# An antibody Fv against a GmrSD N-terminal domain-containing protein

The target is a GmrSD restriction endonucleases N-terminal domain-containing protein from Hyphomicrobiales, possibly a single domain of it: MTDLFTALEDSDVVAQVVDEARREARYIVTDFTFEIITTKFREEAESEGDIYVPDYQRKLAWTEAQQSYLIESLILRYPIPPLFFYDIRGRLEIVDGTQRVRSMVRFARGDLALQKLEKLDILNGFHFDQLPEPVRLRLNNTPVRAFVLDDATEAGLRADLFRRLKHVRPDASGRRSSQRCIQRRLHGFDCGMCRI

The starting binder is an antibody Fv: VH: QVQLVQSGAEVKKPGSSVKVSCKASGGFFDGSLIIWVRQAPGQGLEWMGRIIVFNGATNYAQKFQGRVTITADKSTTTAYMELSSLRSEDTAVYYCARTDLDLLENAFDDWGQGTLVTVSS VL: DIQMTQSPSTLSASVGDRVTITCRASQSISSNLAWYQQKPGKAPKLLIYKASNLQSGVPSRFSGSGSGTEFTLTISSLQPDDFATYYCQQSFDLPETFGQGTKLEIK

Predicted starting complex, target first:
């Protein structure tokens, strides 16, 4: 750290260090709509732009009430944590947001009836195709922020960039900050890596 | 503002069916969520089921599953509740109630006048 | 199914009294509770929705409070028109269940 700050005093060295860091830390910030996410999701990625879950993130751990709470937040356009993807040869591997993406897909496919909603309790018992058309169109067009990390980025740098983009610092328990988002409520979206 | 007028009282024999109508006037019928609630003599209110008018989707209380059918006719702005295999315990006043789905509030302030169905042997 | 239990079952009171009716849910329903008033031979009338919101056209002497499992309906100064049966209803889970009712009688 001290040595780095000393080297950064030279303006030419500073410019080179900054340029190198930018070339190594490649990512794109974009918004995917609910409709795009649910349409592009595949259990086995085949085409460019396909979204898939890596083998180690297979479990849908959220209860149907937690899944429903996410859908309610999307309809209301409440803030939700961004999704994180690795771009691997044009395919999007989910880094963070597996439960959110699986919940969105499950609802869009008619496999989830909304339940235990607090704000939109009139929608309790509704499947996707039962939503009033204005509500369904609103949901389909709801933007979800996504960070797409470049495949060429080294794994260690990807992990560091991911952590910084989430605005979460490791504490003595590091990983436990993300695990504390095992809260059952959608307002825990800010943690982004919650698995339940 | 929305008026719900139900069909008249009926006397039925055990084992038969009854179909109660609920005609809406005013408001936008296709945008309605309509519930059916019954009340046996001297008893409280009992939720039977609901219909989402624009697509005909229904949910029923488990107690009535298999015996109740709730429908809506958009052309006549009328909802129906049919209860089959009637028993003496089905003697009750049957109510329809409506809310506008666009309000996104689960608040039923439009009620029909009620229909007495008497099941006697 | 979520059970809704009202107390008391019957309440005798005089005009001008402050009256409180309680409703208990068998599990948390957040604030997803409505109160209805019903007079003999009439359909129920919505008073309160989402535990505490007064329905349009309902006198301000009616109020609701509570969340989770315990809820109250309060009439601050009882009027002759208020003698009726009162029902709570949860909208958190299907079927939307009612309490058994509280009959408010003139003393």
């Amino acid at each position: 750290m001290t040595d780095l700050f000393t080297a950064l005093e030279d303006s030419d060295v500073v410019a080179q260090v900054v340029d190198e860091a930018r070339r190594e830390a490649r990512y794109i910030v974009t918004d995917f709509t609910f409709e795009i996410i649910t349409t592009k999701f595949r259990e086995e990625a085949e085409s460019e732009g396909d979204i898939y879950v890596p083998d180690y993130q297979r479990k849908l751990a959220w209860t149907e009430a937690q899944q429903s709470y996410l859908i309610e937040s999307l309809i209301l356009r409440y803030p939700i944590p961004p999704l994180f993807f690795y771009d691997i040869r044009g395919r999007l591997e989910i880094v963070d947001g597996t439960q959110r993406v699986r919940s969105m897909v499950r609802f869009a496919r008619g496999d989830l009836a909304l339940q235990k909603l607090e704000k939109l309790d009139i929608l309790n018992g509704f499947h996707f195709d039962q939503l009033p058309e204005p509500v369904r169109l609103r949901l389909n067009n709801t933007p979800v922020r996504a960070f797409v990390l470049d495949d060429a980025t080294e794994a260690g740098l990807r992990a560091d960039l991911f952590r910084r983009l989430k605005h979460v610092r490791p504490d003595a328990s590091g990983r436990r900050s993300s695990q504390r988002c095992i809260q059952r409520r959608l307002h825990g979206f800010d943690c982004g890596m919650c698995r339940i | 503002q929305v008026q719900l007028v139900q069909s008249g009282a009926e006397v039925k024999k055990p084992g038969s069916s009854v179909k109660v109508s609920c005609k809406a006037s005013g408001g936008f019928f296709d945008g309605s969520l309509i519930i059916w609630v019954r009340q046996a003599p001297g008893q409280g209110l009992e939720w039977m089921g609901r219909i989402i008018v624009f697509n005909g989707a229904t949910n029923y209380a488990q107690k009535f599953q298999g015996r109740v059918t709730i429908t809506a006719d958009k052309s006549t702005t009328t909802a129906y509740m049919e209860l089959s295999s009637l028993r003496s315990e089905d003697t009750a006043v049957y109510y329809c109630a409506r809310t506008d789905l666009d309000l996104l509030e689960n608040a039923f302030d439009d009620w029909g006048q009620g229909t007495l169905v008497t099941v006697s042997s | 199914d979520i059970q809704m239990t009202q107390s008391p079952s019957t309440l005798s009171a005089s005009v001008g009294d402050r009256v409180t009716i309680t409703c208990r849910a068998s599990q948390s329903i957040s604030s997803n509770l409505a109160w209805y008033q019903q007079k003999p031979g009439k359909a129920p009338k919505l008073l309160i929705y989402k535990a505490s919101n007064l329905q349009s056209g309902v006198p301000s002497r009616f109020s609701g409070s509570g969340s989770g499992t315990e809820f109250t309906l309060t009439i601050s100064s009882l009027q002759p028109d208020d003698f009726a049966t009162y029902y709570c209803q949860q909208s958190f889970d299907l079927p939307e269940t009612f309490g058994q009712g509280t009959k408010l009688e003139i003393k």

The site runs from target Gln115 to Val135. A loop bearing Lys116, Glu118 and Lys119 leads into a short helix with Asp121 and Ile122, followed by a loop with Asn124 and Phe126. Gln130, Pro132 and Val135 lie beyond. At the start, the heavy chain (HC) covers the nonpolar part, and the light chain (LC) meets the charged loop and Asp121.

Binder residues are labelled HC or LC and numbered sequentially along each chain; unlabelled residues belong to the target. Nothing here was measured: all structures and outcomes are computed predictions. Each design is made from, and compared with, the best so far, called the working design.

1. HC T99E alters a CDR-H3 threonine that just grazes target Ile122. Predicted binding is sharply reduced, and the edit is dropped. The Fv can no longer be placed reliably, so new contacts cannot be read. A likely difficulty is that the longer, charged glutamate must shed water beside a hydrocarbon side chain that offers nothing in return.

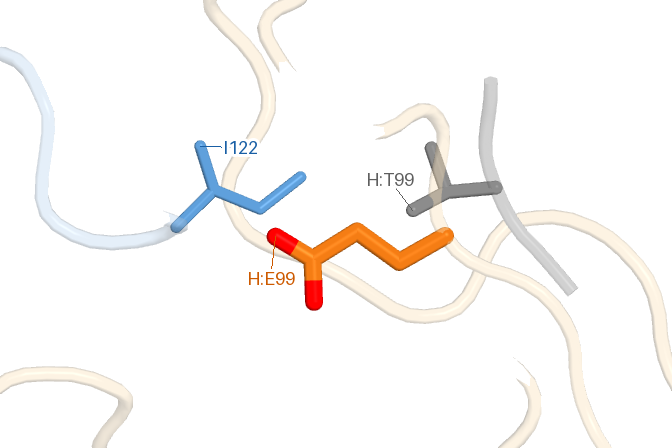
HC T99E near Ile122, with the variant laid onto the earlier pose; in close-ups the old side chain is gray, the new one orange and target residues blue. Dashes in these pictures mark polar contacts in a single prediction; the text counts only contacts that most of the models share.

2. HC L33A/F54Q and LC S91T are made together. HC Leu33 in CDR-H1 rests on Ile122, and HC Phe54 in CDR-H2 lies across Gln130, Leu131 and Pro132. LC Ser91 in CDR-L3 hydrogen-bonds to Asp121 and, through its backbone, to Asn124. The modelled interaction gets stronger, and all three edits enter the working design. HC Ala33 only brushes Ile122, which HC Phe108 now contacts. HC Gln54 keeps Pro132, and LC Thr91 keeps the bond to Asp121. Trimming the leucine may let Ile122 settle differently against the heavy chain, but this design alone cannot apportion the credit.

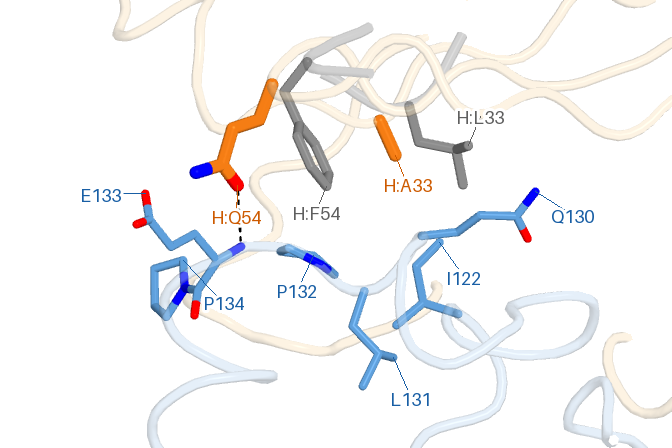
HC L33A/F54Q with target Ile122 and the stretch from Gln130 to Pro134.

3. The next design carries HC A57H/L104M and LC F92Y. HC Ala57 in CDR-H2 touches Gln130, and HC Leu104 in CDR-H3 sits against Leu120 and Val135. LC Phe92 in CDR-L3 leans on Lys116 while its backbone bonds to Asn124. The predicted effect is strongly negative, with no dependable binding geometry, and none of the edits is kept. Histidine adds bulk, methionine replaces a branched side chain with a flexible one, and tyrosine adds a hydroxyl. Any of these could disturb a close fit.

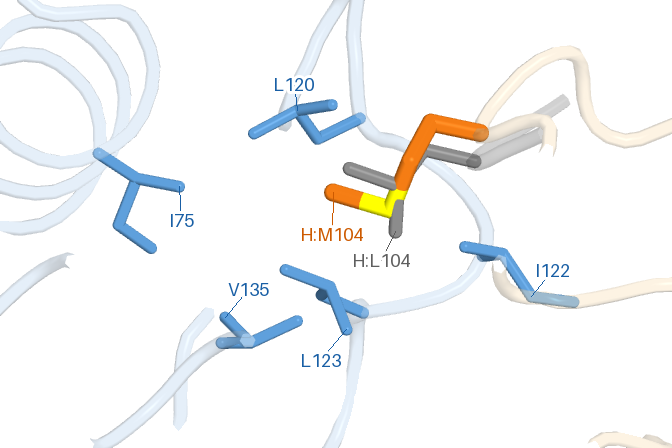
HC L104M with target Ile75, Leu120, Ile122, Leu123 and Val135.

4. HC L101I/N106V and LC T91K act on the centre of the site. In CDR-H3, HC Leu101 contacts Ile122, and HC Asn106 contacts both Asp121 and Ile122. LC Thr91 hydrogen-bonds to Asp121. The combination is predicted to be highly deleterious and is discarded. Its pose is too uncertain to interpret. Lysine might seem a natural partner for aspartate, but it may be too long for a gap that threonine already spans. The two β-branched replacements could also reshape CDR-H3.

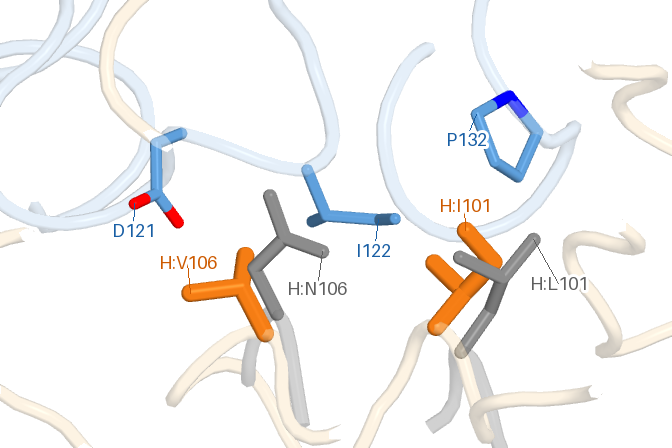
HC L101I/N106V near target Asp121, Ile122 and Pro132, with the variant superimposed on the earlier pose.

5. LC T91S, on its own, restores the starting serine in place of the threonine that bonds to Asp121. The modelled interaction gets weaker, so threonine stays. LC Ser91 still bonds to Asp121, lies against it, and regains the backbone bond to Asn124, so the contacts do not explain the loss. Threonine's methyl group may help orient the hydroxyl or steady the loop. This reversal supports a contribution from LC S91T in design 2.

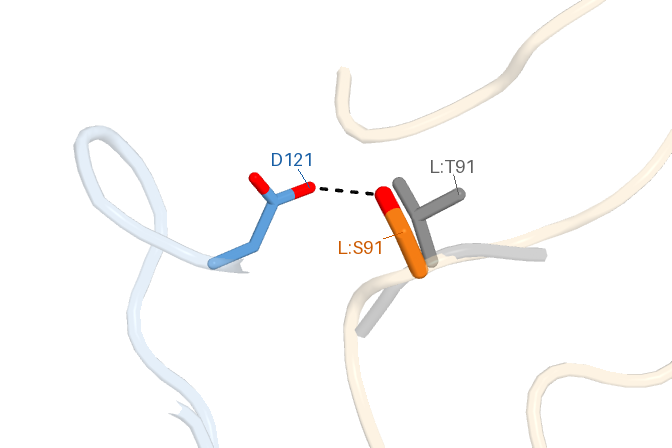
LC T91S beside target Asp121.

6. HC T99E returns, now in the background containing HC Ala33, where HC Thr99 still makes only glancing contact with Ile122. Once more predicted binding falls steeply, and the edit is set aside. No credible pose emerges. Whatever room the smaller alanine provides, a carboxylate beside nonpolar Ile122, with acidic Asp121 nearby, appears to remain unsuitable.

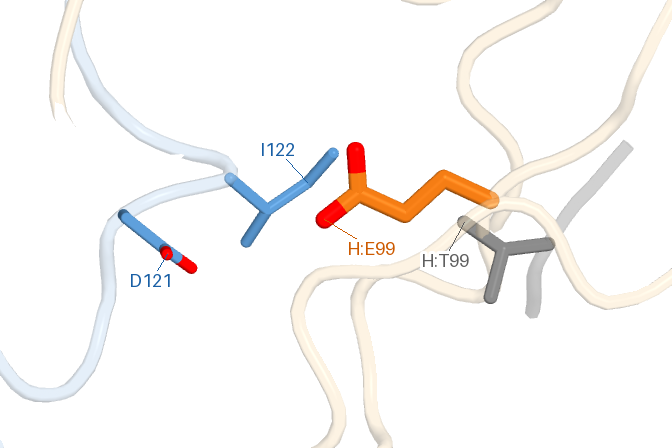
HC T99E near target Asp121 and Ile122, with the variant overlaid on the earlier pose.

7. HC A107K replaces a CDR-H3 alanine that has no persistent contact with the target. Predicted binding is improved, and the lysine joins the working design. It makes no lasting contact either, although across the interface LC Phe92 now reaches Leu117. The effect is presumably indirect. Lysine may adjust the conformation of CDR-H3, or its charge may complement Glu118 and Asp121 from a distance.

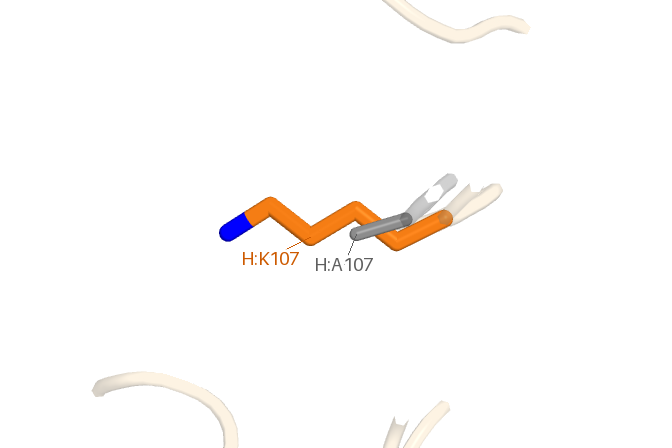
HC A107K, with no target residue close enough to be drawn.

8. HC Q54R revisits CDR-H2, where the glutamine now only skims Pro132. The edit is predicted to be beneficial and is carried forward. HC Arg54 touches Pro132 just as lightly, and HC Asn55 loses a hydrogen bond to the backbone of Gln130, so direct contacts do not account for the gain. Attraction to nearby Glu133 is plausible, although no salt bridge is seen.

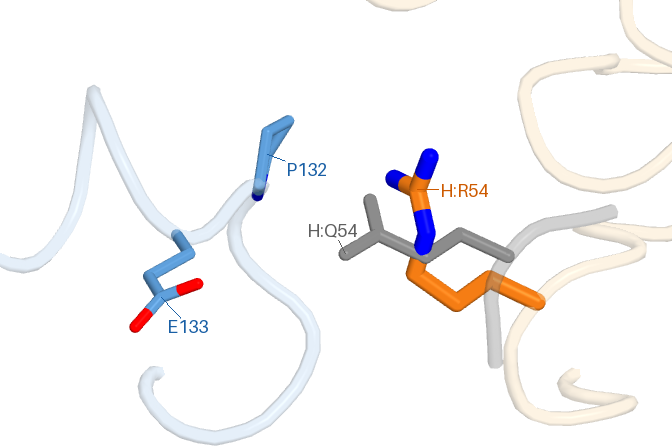
HC Q54R beside target Pro132 and Glu133.

9. LC Q27W/K50R/F92K changes all three light-chain loops. LC Gln27 in CDR-L1 grazes Lys116. LC Lys50 in CDR-L2 forms a salt bridge with Asp121 and hydrogen-bonds to the backbone of Glu118 and Lys119. LC Phe92 lies against Lys116 and Leu117. Predicted binding is reduced, and the working design stands. LC Trp27 finds no steady partner, and LC Arg50 retains only a faint contact with Glu118. LC Lys92 gives up Leu117 but gains a salt bridge to Glu118 and a bond to the Lys116 backbone, while LC Ser30 also bonds to Glu118. These additions may fail to repay the lost LC Lys50 network, whose compact ammonium group arginine's flat guanidinium does not mimic here. The edits are not tested separately.

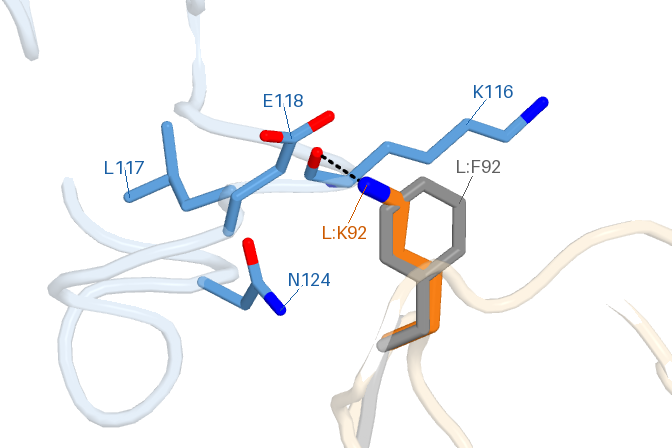
LC F92K with target Lys116, Leu117, Glu118 and Asn124.

10. LC D93S shortens a CDR-L3 aspartate that rests against Lys116. Predicted binding is essentially unchanged, and the working design retains aspartate. LC Ser93 leaves Lys116 and lightly touches Asn124. Despite the opposite charges, the aspartate–lysine contact seems to contribute little, perhaps because water screens it.

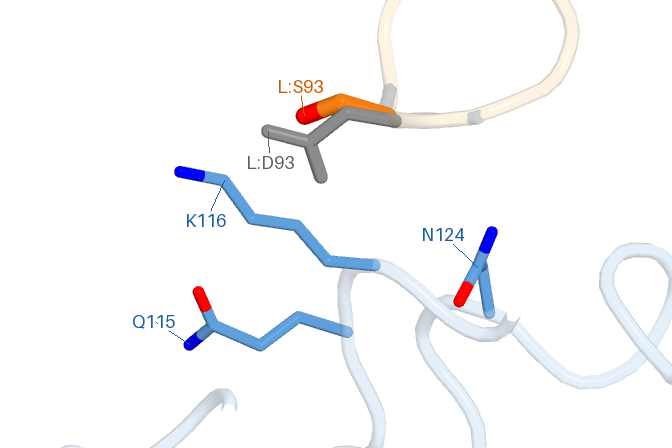
LC D93S with target Gln115, Lys116 and Asn124.

11. LC D93F puts an aromatic ring in place of the same aspartate beside Lys116. The modelled interaction gets much weaker, and the edit is not adopted. LC Phe93 contacts Lys116, and further contacts appear: HC Arg50 with Phe126, HC Leu104 with Leu120, and LC Phe92 with Glu118. However, LC Asn32 loses its hydrogen bond to the Leu117 backbone. Since serine is tolerated, the cost probably comes from the ring's bulk or hydrophobicity, which may shift the light chain against the target loop.

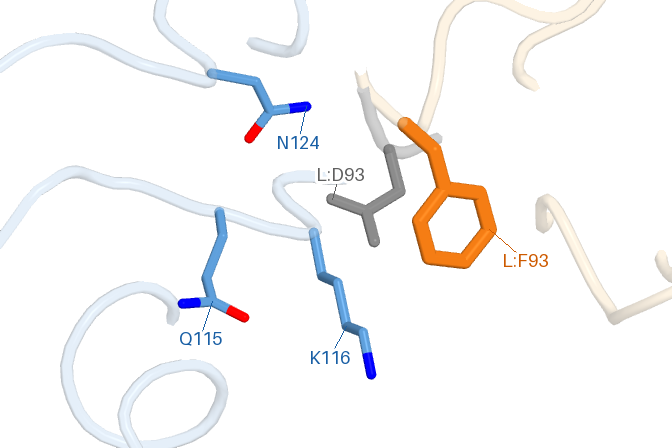
LC D93F with target Gln115, Lys116 and Asn124.

12. HC A57D is combined with LC S30G/N32T. HC Ala57 touches Gln130. In CDR-L1, LC Ser30 lies against Glu118, and LC Asn32 hydrogen-bonds to Asp121 and the backbone of Leu117 and Glu118. The predicted effect is large and negative, so the edits are abandoned. The model yields no trustworthy arrangement of the complex. Threonine probably cannot reproduce the reach and bonding of the asparagine amide, but a loosened loop at the glycine or the new charge near Gln130 could also be responsible.

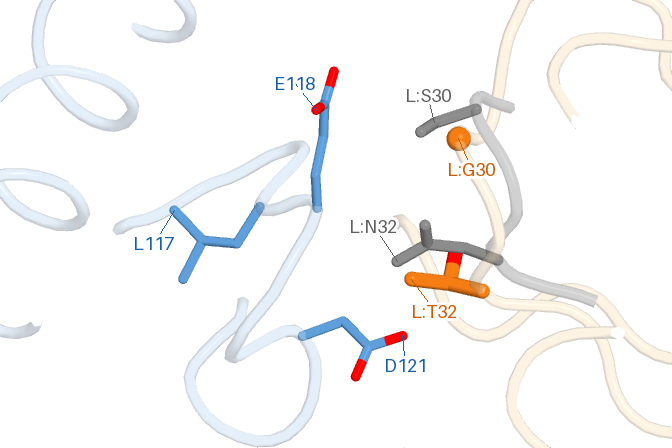
LC S30G/N32T near target Leu117, Glu118 and Asp121, with the variant placed on the earlier pose.

13. This design combines HC R54Y/D102N with LC F92L. HC Arg54 skims Pro132, HC Asp102 in CDR-H3 has no stable target contact, and LC Phe92 covers Lys116 and Leu117. Predicted binding is greatly reduced; nothing is carried forward. HC Tyr54 brushes Leu131, Glu133 and Arg136, while HC Asn102 stays clear of the target. LC Leu92 keeps Lys116 and the backbone bond to Asn124 but trades Leu117 for Glu118. LC Ser30 gains a hydrogen bond to Glu118, and LC Asp93 a salt bridge to Lys116. Meanwhile LC Asn32 loses its bond to Leu117, and LC Leu94 leaves Asn124. A displaced light chain and the loss of arginine's charge are both possible causes.

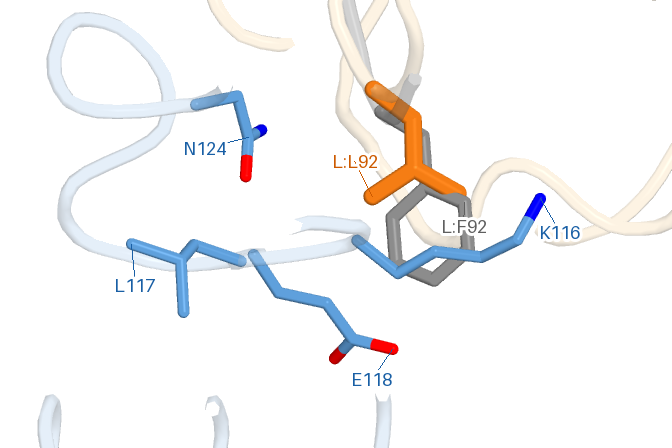
LC F92L with target Lys116, Leu117, Glu118 and Asn124.

14. LC L94N exchanges a CDR-L3 leucine lying against Asn124 for a polar residue of similar shape. The edit is predicted to be deleterious, and leucine remains. LC Asn94 keeps the contact and adds a hydrogen bond to the Asn124 backbone. HC Arg50 gains contact with Ile122, HC Ala57 with Phe126, and HC Asn55 bonds to the Gln130 backbone, but HC Leu101 comes away from Phe126. The new hydrogen bonds may merely replace bonds to water, while useful nonpolar contact is lost.

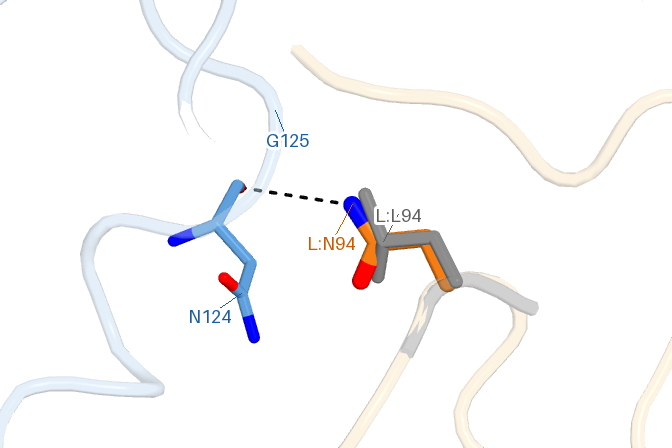
LC L94N beside target Asn124 and Gly125.

15. LC L94T places a shorter, β-branched residue where the leucine meets Asn124. The modelled interaction becomes far weaker, and the edit is left out. LC Thr94 only grazes Asn124 and Gly125. HC Arg50 gains contacts with Ile122 and Phe126, and HC Asn55 bonds to the Leu131 backbone. Against this, HC Leu101 loses Phe126, HC Leu104 loses Val135, and LC Asn32 loses its bond to Leu117. Both replacements suggest that leucine's nonpolar bulk helps hold the whole Fv in register.

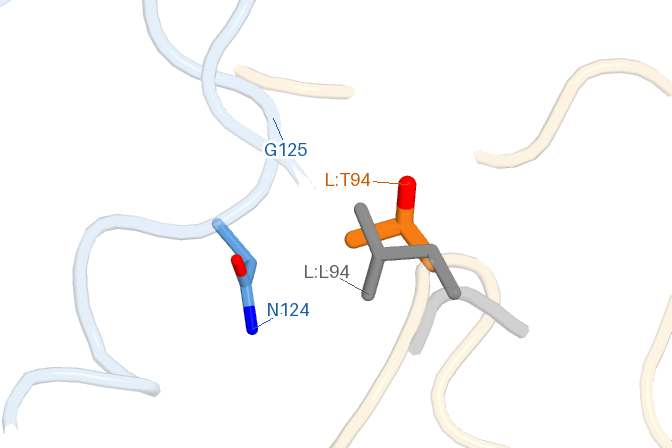
LC L94T beside target Asn124 and Gly125.

The best design overall is design 8, carrying HC L33A/F54R/A107K and LC S91T. Its interface is modelled with confidence, and its predicted binding is much improved over the start: VH: QVQLVQSGAEVKKPGSSVKVSCKASGGFFDGSAIIWVRQAPGQGLEWMGRIIVRNGATNYAQKFQGRVTITADKSTTTAYMELSSLRSEDTAVYYCARTDLDLLENKFDDWGQGTLVTVSS VL: DIQMTQSPSTLSASVGDRVTITCRASQSISSNLAWYQQKPGKAPKLLIYKASNLQSGVPSRFSGSGSGTEFTLTISSLQPDDFATYYCQQTFDLPETFGQGTKLEIK

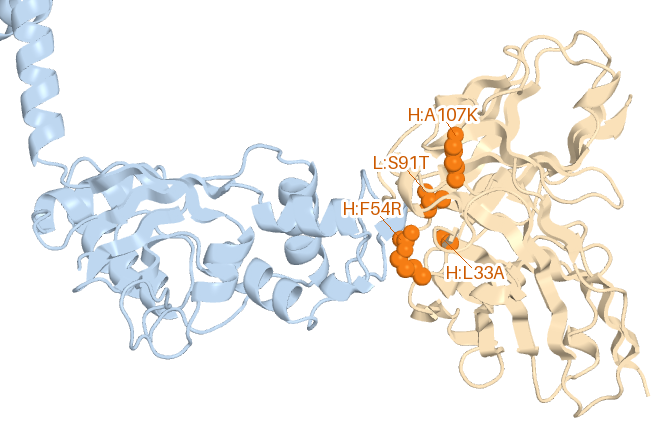
The final complex, with the target pale blue, the binder pale orange and side chains that differ from the start shown as orange spheres.

The predictions favor a binder that meets this site with two kinds of surface. Target Ile122, Phe126, Pro132 and Val135 take nonpolar partners, supplied by HC Ile52, Leu101, Leu104 and Phe108. Asp121 and the backbone from Leu117 to Lys119 take well-placed hydrogen-bonding groups: the amide of LC Asn32, the ammonium of LC Lys50 and the hydroxyl of LC Thr91, where threonine is preferred to serine. Between these regions, HC Arg50 bonds to the backbone of Ile122 and Asn124, and LC Leu94 provides nonpolar cover for Asn124. LC Phe92 lies over Lys116 and Leu117, though it is only ever replaced alongside other edits.

Away from the core, the predictions favor basic residues at HC 54 and 107, and a small polar residue at LC 93. They argue against glutamate at HC 99, a bulky ring at LC 93 and polar replacements for LC Leu94. Extra hydrogen bonds or salt bridges do not raise predicted binding in the designs that also lose nonpolar contact with Phe126 or part of the network around Leu117 and Asp121.